Mutating a minibinder against a Variovorax boronicumulans MBL fold metallo-hydrolase

Target, the MBL fold metallo-hydrolase (possibly one domain of it): MAALQVIPGHGGVFGDVERALLTARKRLAGLERDPEKHARHAMKVLMKFKLLELHAVSHAEWDAWLAGTPYFELIRARFFAGVSLEALTSDLLAELVTVGAAQSDALGVRNA

Starting minibinder: GRVILRAYLEIDGVKMPNKFIVKKDEALSFLKSLGDDVEYYDDGKKITFVMKNTDIKLKFEVEIEEDDDD

Here is the predicted structure of the unmutated complex.
């Protein structure tokens, strides 16, 4: 702020307001296009950290964790009301597998 | 060593904590892969990561635990 400003007064205050306005404009431009994409991203990050902790897990234990962790149902209800939790999380796992972040087979789910 | 990663999901001002115990190098590698989608701060005792969304705030705190590296 100081070295690049011509503002005579509280440069930090003006810098904070300008940064907040720029952040709001970026959010309006980017997030208004697909808030559901952001919700899916958050769920995938949570799933990946659980796989980092578990390394490998049976499908039954994986499904029990997804069903027993309120984050997933809360996000589902808010952003994906027409989709079952099972269908949503199965699709998210498939995305993780596609990008190489997870592996899934008949034995279970593994960190990759 | 292992680290404690605490995740906080905030929706409508309500925070719901979760905790993961993960290997440090794996957690840092994944967090680096998130690139500019993540803001972070390291104060020497913990690493805090924040993933920003309009309706969802997801925060990760990594507490470094050194119980098996001595």
């Amino acid at each position: 702020m100081a070295a690049l400003q011509v503002i005579p007064g509280h440069g930090g205050v003006f810098g904070d307001v300008e940064r907040a306005l720029l952040t709001a404009r970026k959010r309006l431009a980017g997030l208004e296009r697909d808030p559901e994409k952001h919700a899916r991203h958050a769920m995938k990050v949570l799933m990946k950290f659980k796989l980092l902790e578990l390394h490998a897990v049976s499908h039954a234990e994986w499904d029990a964790w997804l069903a027993g962790t309120p984050y997933f149902e809360l996000i589902r209800a808010r952003f994906f009301a027409g989709v079952s939790l099972e269908a949503l999380t199965s699709d998210l796992l498939a995305e993780l597998v596609t990008v190489g972040a997870a592996q899934s087979d008949a034995l279970g789910v593994r960190n990759a | 060593g292992r680290v404690i990663l605490r995740a906080y999901l905030e929706i409508d001002g309500v925070k719901m904590p979760n905790k993961f115990i993960v290997k440090k190098d794996e957690a840092l590698s994944f967090l680096k892969s998130l690139g500019d989608d993540v803001e972070y701060y390291d104060d020497g005792k913990k690493i805090t990561f924040v993933m920003k969304n309009t309706d969802i705030k997801l925060k990760f705190e990594v507490e470094i635990e050194e119980d098996d590296d001595d």

All structures and effects on binding described here came from evaluating computer-built complexes, so they are predictions and not measurements.

1. D12N with A27G was predicted to be neutral, and the starting design remained the running best. The binder's loop residue D12 had formed a salt bridge with target R78, and N12 made a hydrogen bond to the same arginine, which may have compensated for the missing charge. In the binder's helix, A27 had only grazed target F49 and L52, so glycine had little packing to give up.

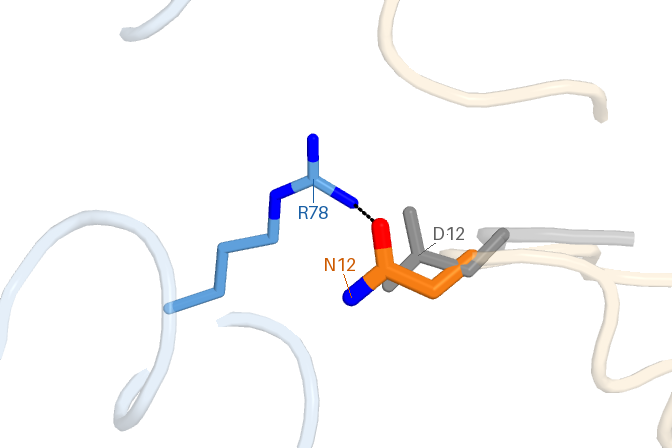
D12N beside target R78, with the old side chain in gray, the new one in orange and target residues in blue. In every panel, a dashed line is a polar contact in that particular model; a bond that most other predictions lack is treated as absent in the text.

2. L5M with L9M left predicted binding essentially unchanged, and neither was kept. Both positions lie on the binder's first strand. Like the leucines, M5 packed against target F49 and M9 against target Y71 and I75, although binder I11 lost touch with target R78. Methionine is hydrophobic and close to leucine in size, which probably let it do the same job.

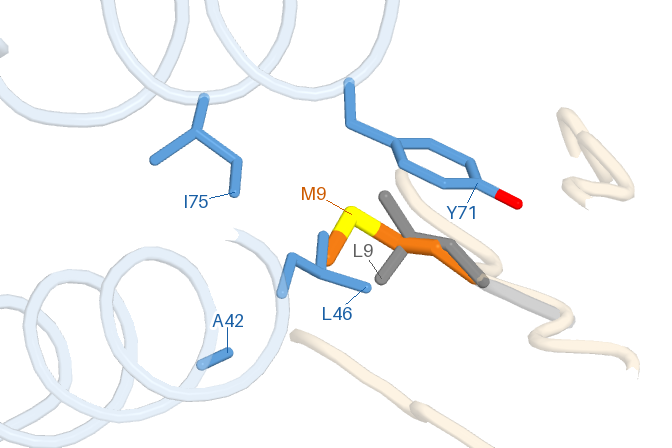
L9M among target A42, L46, Y71 and I75.

3. I21N was favored by the calculation and became the running best. This residue on the binder's second strand made a backbone hydrogen bond to target E53 both before and after, so the contacts did not explain the gain. A polar side chain may simply have been more comfortable than isoleucine near that glutamate.

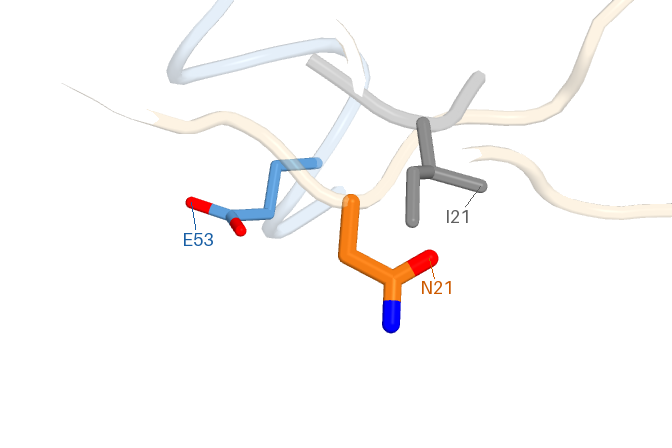
I21N next to target E53.

4. L31F with I56L gave a predicted loss and was dropped. In the binder's helix, F31 still packed on target F49. On the fifth strand, however, I56 had rested against target A39 and F79, while L56 found no stable partner. The binder shifted, its F60 trading target F49 for A42 and its N53 leaving target H38. Either the bulkier ring or the different branching of leucine could have disturbed the fit.

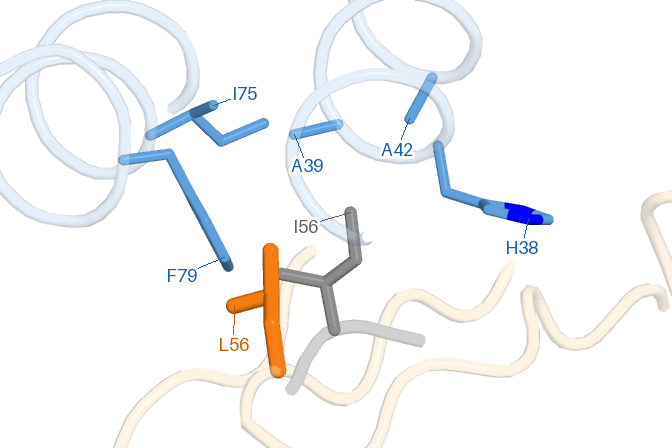
I56L with target H38, A39, A42, I75 and F79.

5. N21Y with V22H was strongly disfavored by the calculation, and the running best stood. Binder N21 had supplied the backbone hydrogen bond to target E53, and V22 had packed against target L52 and E53. The variant could not be placed on the target with confidence, so no new contacts could be read. Two adjacent rings may have been too bulky for this end of the second strand.

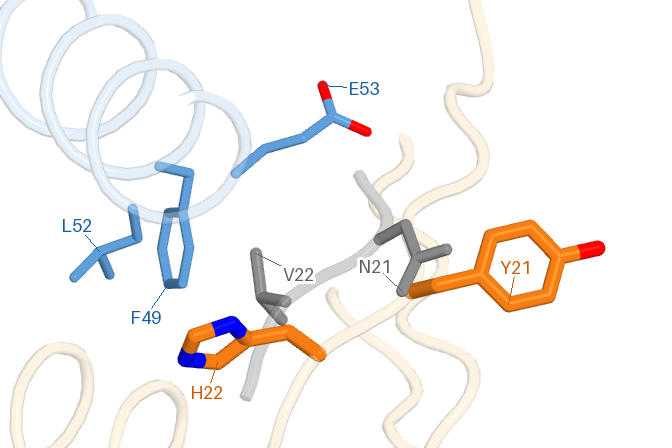
V22H and N21Y laid onto the earlier design's pose, near target F49, L52 and E53.

6. F30Y with D37E improved predicted binding, and both were carried forward. Y30, in the binder's helix, kept the phenylalanine's packing against target V45, K48 and F49. The visible change was in a binder loop, where D37 had scarcely reached target H41 but E37 both hydrogen-bonded to it and packed against it. Glutamate's extra methylene plausibly supplied the reach, though the tyrosine may also have contributed.

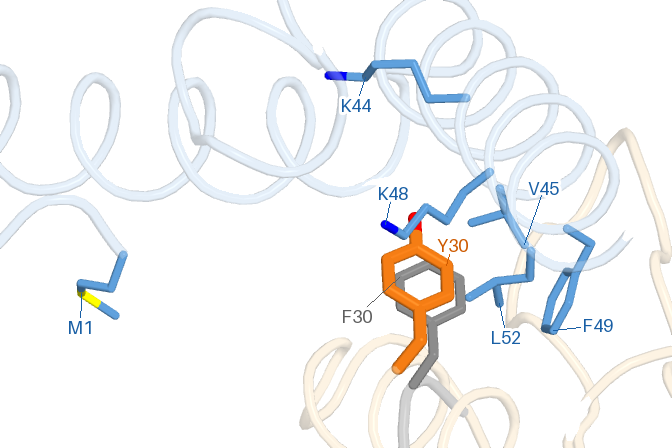
F30Y with target M1, K44, V45, K48, F49 and L52.

7. L5Y was predicted to be deleterious and was not kept. Binder L5 had packed on target F49, whereas Y5 held no consistent contact. Binder Y30 also left F49 and picked up target L96 and A101, while binder L34 lost target V45 and M16 lost target L74. Since methionine had been tolerated here, the likely problem was fitting a broad, rigid ring into a space suited to a slimmer chain.

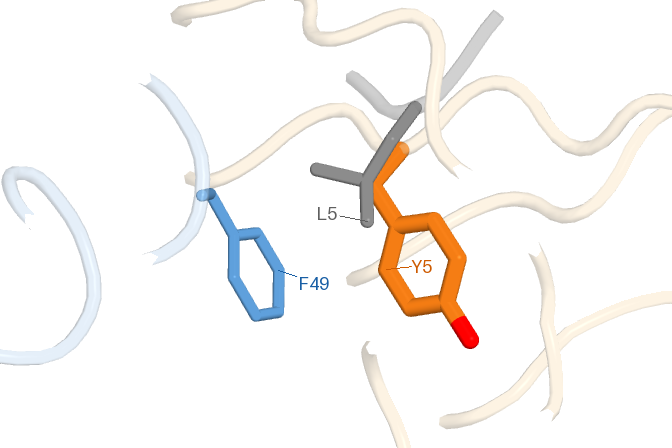
L5Y beside target F49.

8. D12A with M51V was expected to hurt, so the running best did not change. Binder A12 could form no salt bridge and only brushed target R78. On the binder's fourth strand, M51 had lain against target H41, A42 and V45, but the shorter V51 touched H38 instead. Both mutations removed interactions, and either could account for the loss.

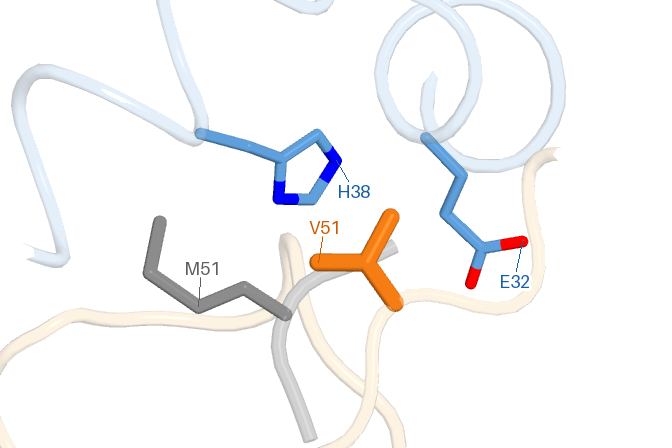
M51V near target E32 and H38, with the old binder laid onto the new pose.

9. Y30E reduced predicted binding and was discarded. Binder E30 still touched target K48 and F49 but lost V45, and binder E37 stopped packing on target H41. A glutamate might look like a good partner for K48, yet no salt bridge appeared. This mostly hydrophobic surface seemed better served by an aromatic ring, whether phenylalanine or tyrosine.

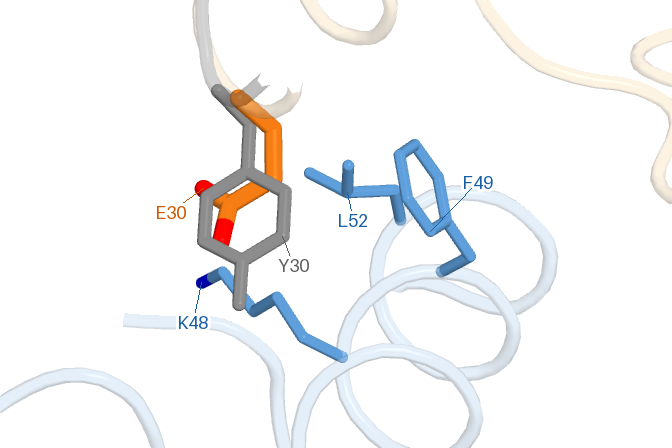
Y30E by target K48, F49 and L52, with the old binder laid onto the new pose.

10. E26Y produced a large predicted loss and was set aside. This residue in the binder's helix packed on target L52 as either glutamate or tyrosine, and binder Y30 gained a contact with L52 too. Farther away, binder L9 lost target I75 and binder N53 lost target H38. Those changes hinted at a disturbed fit but did not really explain the size of the effect.

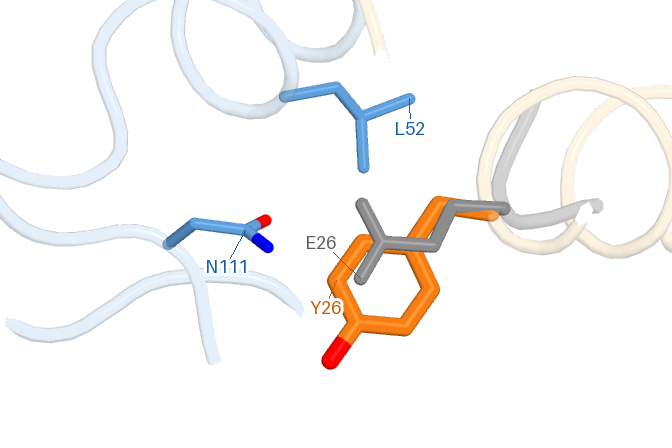
E26Y with target L52 and N111.

11. L5Y with I11F was disfavored by the calculation, leaving the running best in place. On the binder's first strand, F11 kept the isoleucine's contacts with target L74 and I75 and added R78 and F79. But binder Y5 hardly met target F49, and binder Y30 again exchanged F49 for L96 and A101. As L5Y alone had caused a similar rearrangement and a predicted loss, the result said little about phenylalanine at 11.

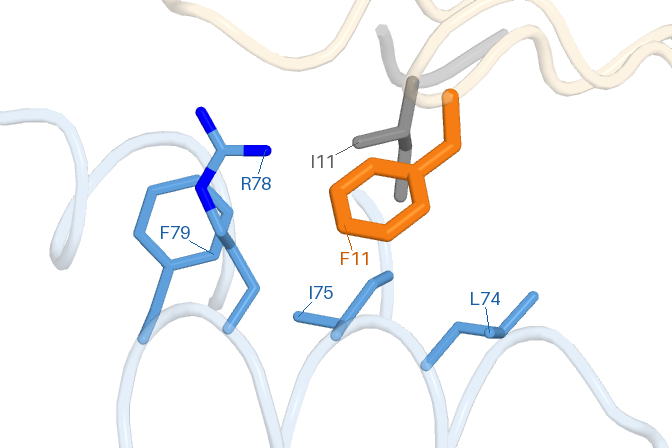
I11F against target L74, I75, R78 and F79.

12. F20V with L34F was expected to hurt and was not adopted. From the binder's second strand, F20 had packed on target L46, F49 and K50; V20 lost L46 and touched E53 instead. Binder F34 added target H41 to the leucine's contact with V45, while binder E37 lost its packing on H41 and binder Y30 left F49. Valine may have been too short to replace the ring, or F34 may have crowded its neighbors.

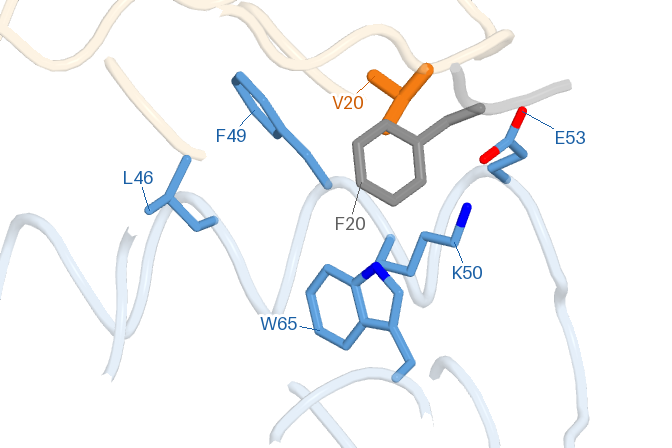
F20V with target L46, F49, K50, E53 and W65.

13. L9I with I11K came out as a predicted loss, and both were dropped. Binder I9 held target Y71 but no longer reached I75. Binder K11 gave up the isoleucine's packing on target L74 and I75 and put a positive charge beside target R78, and the salt bridge from binder D12 to R78 disappeared. Charge repulsion and poorer hydrophobic coverage were both plausible causes.

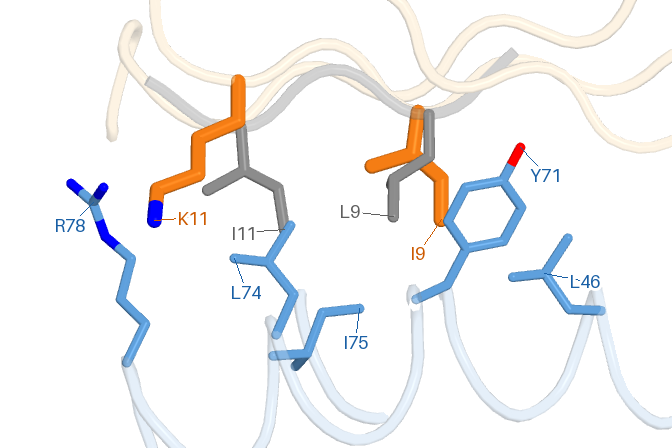
L9I and I11K near target L46, Y71, L74, I75 and R78.

14. A27Q with F60I sharply reduced predicted binding, and the running best was retained. No reliable bound arrangement emerged for the variant. Previously, F60 on the binder's fifth strand had covered target V45, L46 and F49, while binder A27 had sat at the fringe of target F49 and L52. Removing a central ring could have undermined the interface, as could putting a longer polar chain at 27.

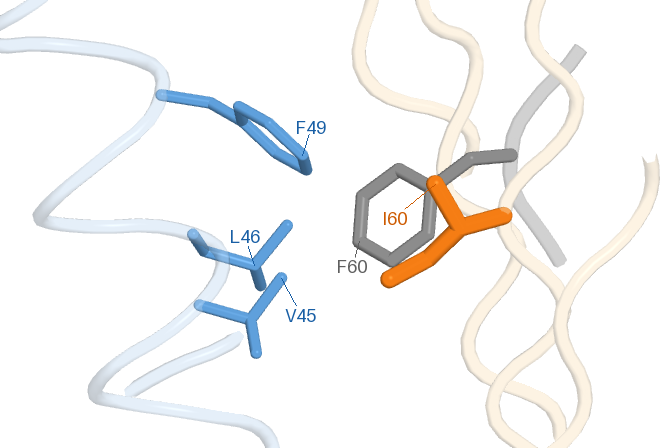
F60I with target V45, L46 and F49.

15. P17I with N53D was predicted to be beneficial, and the variant became the running best. Binder position 17 had no lasting target contact as either residue, although replacing proline restores a backbone NH and could suit the strand. On the binder's fourth strand, N53 had packed on target H38, whereas D53 made a backbone hydrogen bond to it. That bond may have helped, even as binder E26 lost target L52 and binder F60 lost target L46.

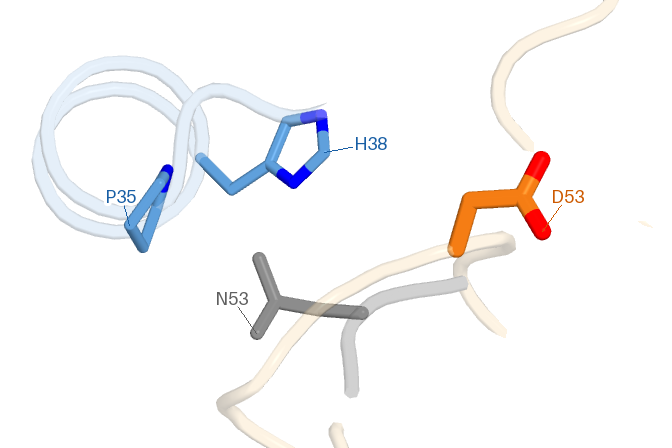
N53D next to target P35 and H38.

16. I11L with M16L yielded a predicted gain, and both joined the running best. Binder L11 kept target L74 and R78 and exchanged I75 for F79. On the binder's second strand, L16 stayed on target P70 and Y71 but lost L74. Elsewhere, binder L58 gained target Y71, and binder D53 formed a salt bridge with target R33. The leucines may have seated the sheet better on this hydrophobic patch, though their effects could not be separated.

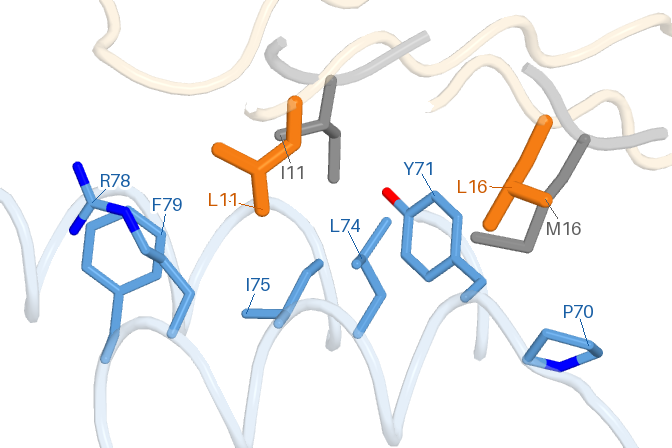
I11L and L16 from M16L, against target P70, Y71, L74, I75, R78 and F79.

17. D12G with A27L was predicted to be deleterious, and neither was carried forward. Binder L27 packed on target F49, where alanine had merely skimmed L52. However, binder G12 lost the salt bridge to target R78, binder L9 lost target I75, and binder D53 lost its bridge to target R33. As with D12A, removing the polar partner for R78 accompanied a loss, but the second mutation again left the cause open.

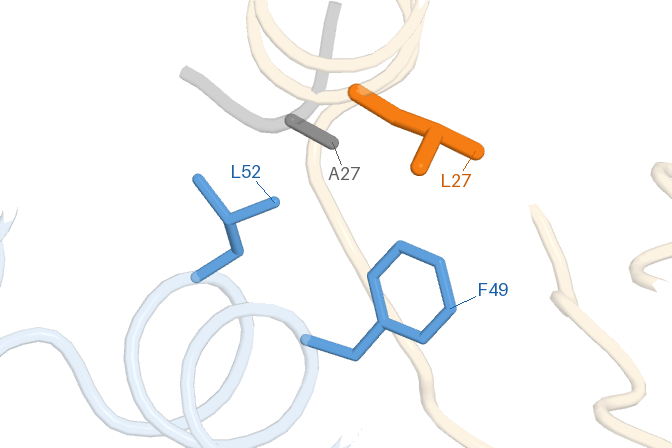
A27L beside target F49 and L52.

18. I56M with K59R was expected to help and became the running best. Binder M56 kept the isoleucine's contacts with target A39, I75 and F79 and also reached A42, while neither lysine nor arginine at binder position 59 made a steady contact. Methionine's long, unbranched chain may have fitted where leucine had not, though K59R could have acted indirectly. Binder Y30 gained target L52, and the gain in predicted binding came despite binder L34 losing target V45 and binder D53 losing target R33.

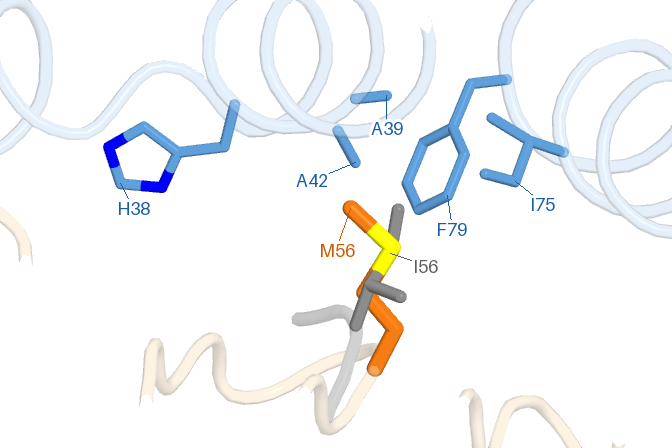
I56M among target H38, A39, A42, I75 and F79.

The variant from that last step was the best overall. It carried I11L, M16L, P17I, I21N, F30Y, D37E, N53D, I56M and K59R, had a confidently modelled interface, and showed greatly improved predicted binding over the start.

Final minibinder: GRVILRAYLELDGVKLINKFNVKKDEALSYLKSLGDEVEYYDDGKKITFVMKDTDMKLRFEVEIEEDDDD

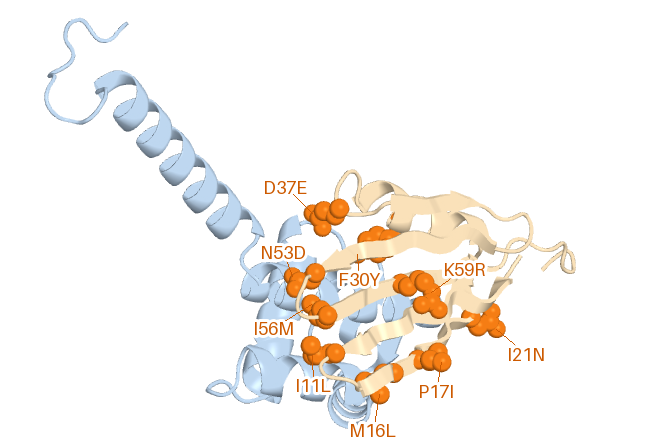
The whole final complex, with the target in pale blue, the binder in pale orange and side chains that differ from the start as orange spheres.

On this target, the predictions favored broad hydrophobic coverage of two neighboring helical patches. Around target V45, L46 and F49, the binder used aromatic rings at 20, 30 and 60, supported by leucines at 5 and 31 and by V22 against target L52. Around target Y71, L74, I75 and F79, it used leucines at 9, 11, 16 and 58, with methionine at 56 extending to target A39 and A42. The favored polar contacts were an aspartate at binder position 12 for target R78 (asparagine appeared tolerable), a glutamate at 37 for target H41, and an asparagine at 21 whose backbone bonded to target E53.

The clearest things to avoid, each disfavored on its own, were tyrosine at binder positions 5 or 26 and glutamate at 30. Paired mutations also argued, less directly, against shrinking the binder's F20, M51 or F60, removing the polar side chain at 12, placing lysine at 11 or leucine at 56, and adding bulk at 21, 22, 27, 31 or 34.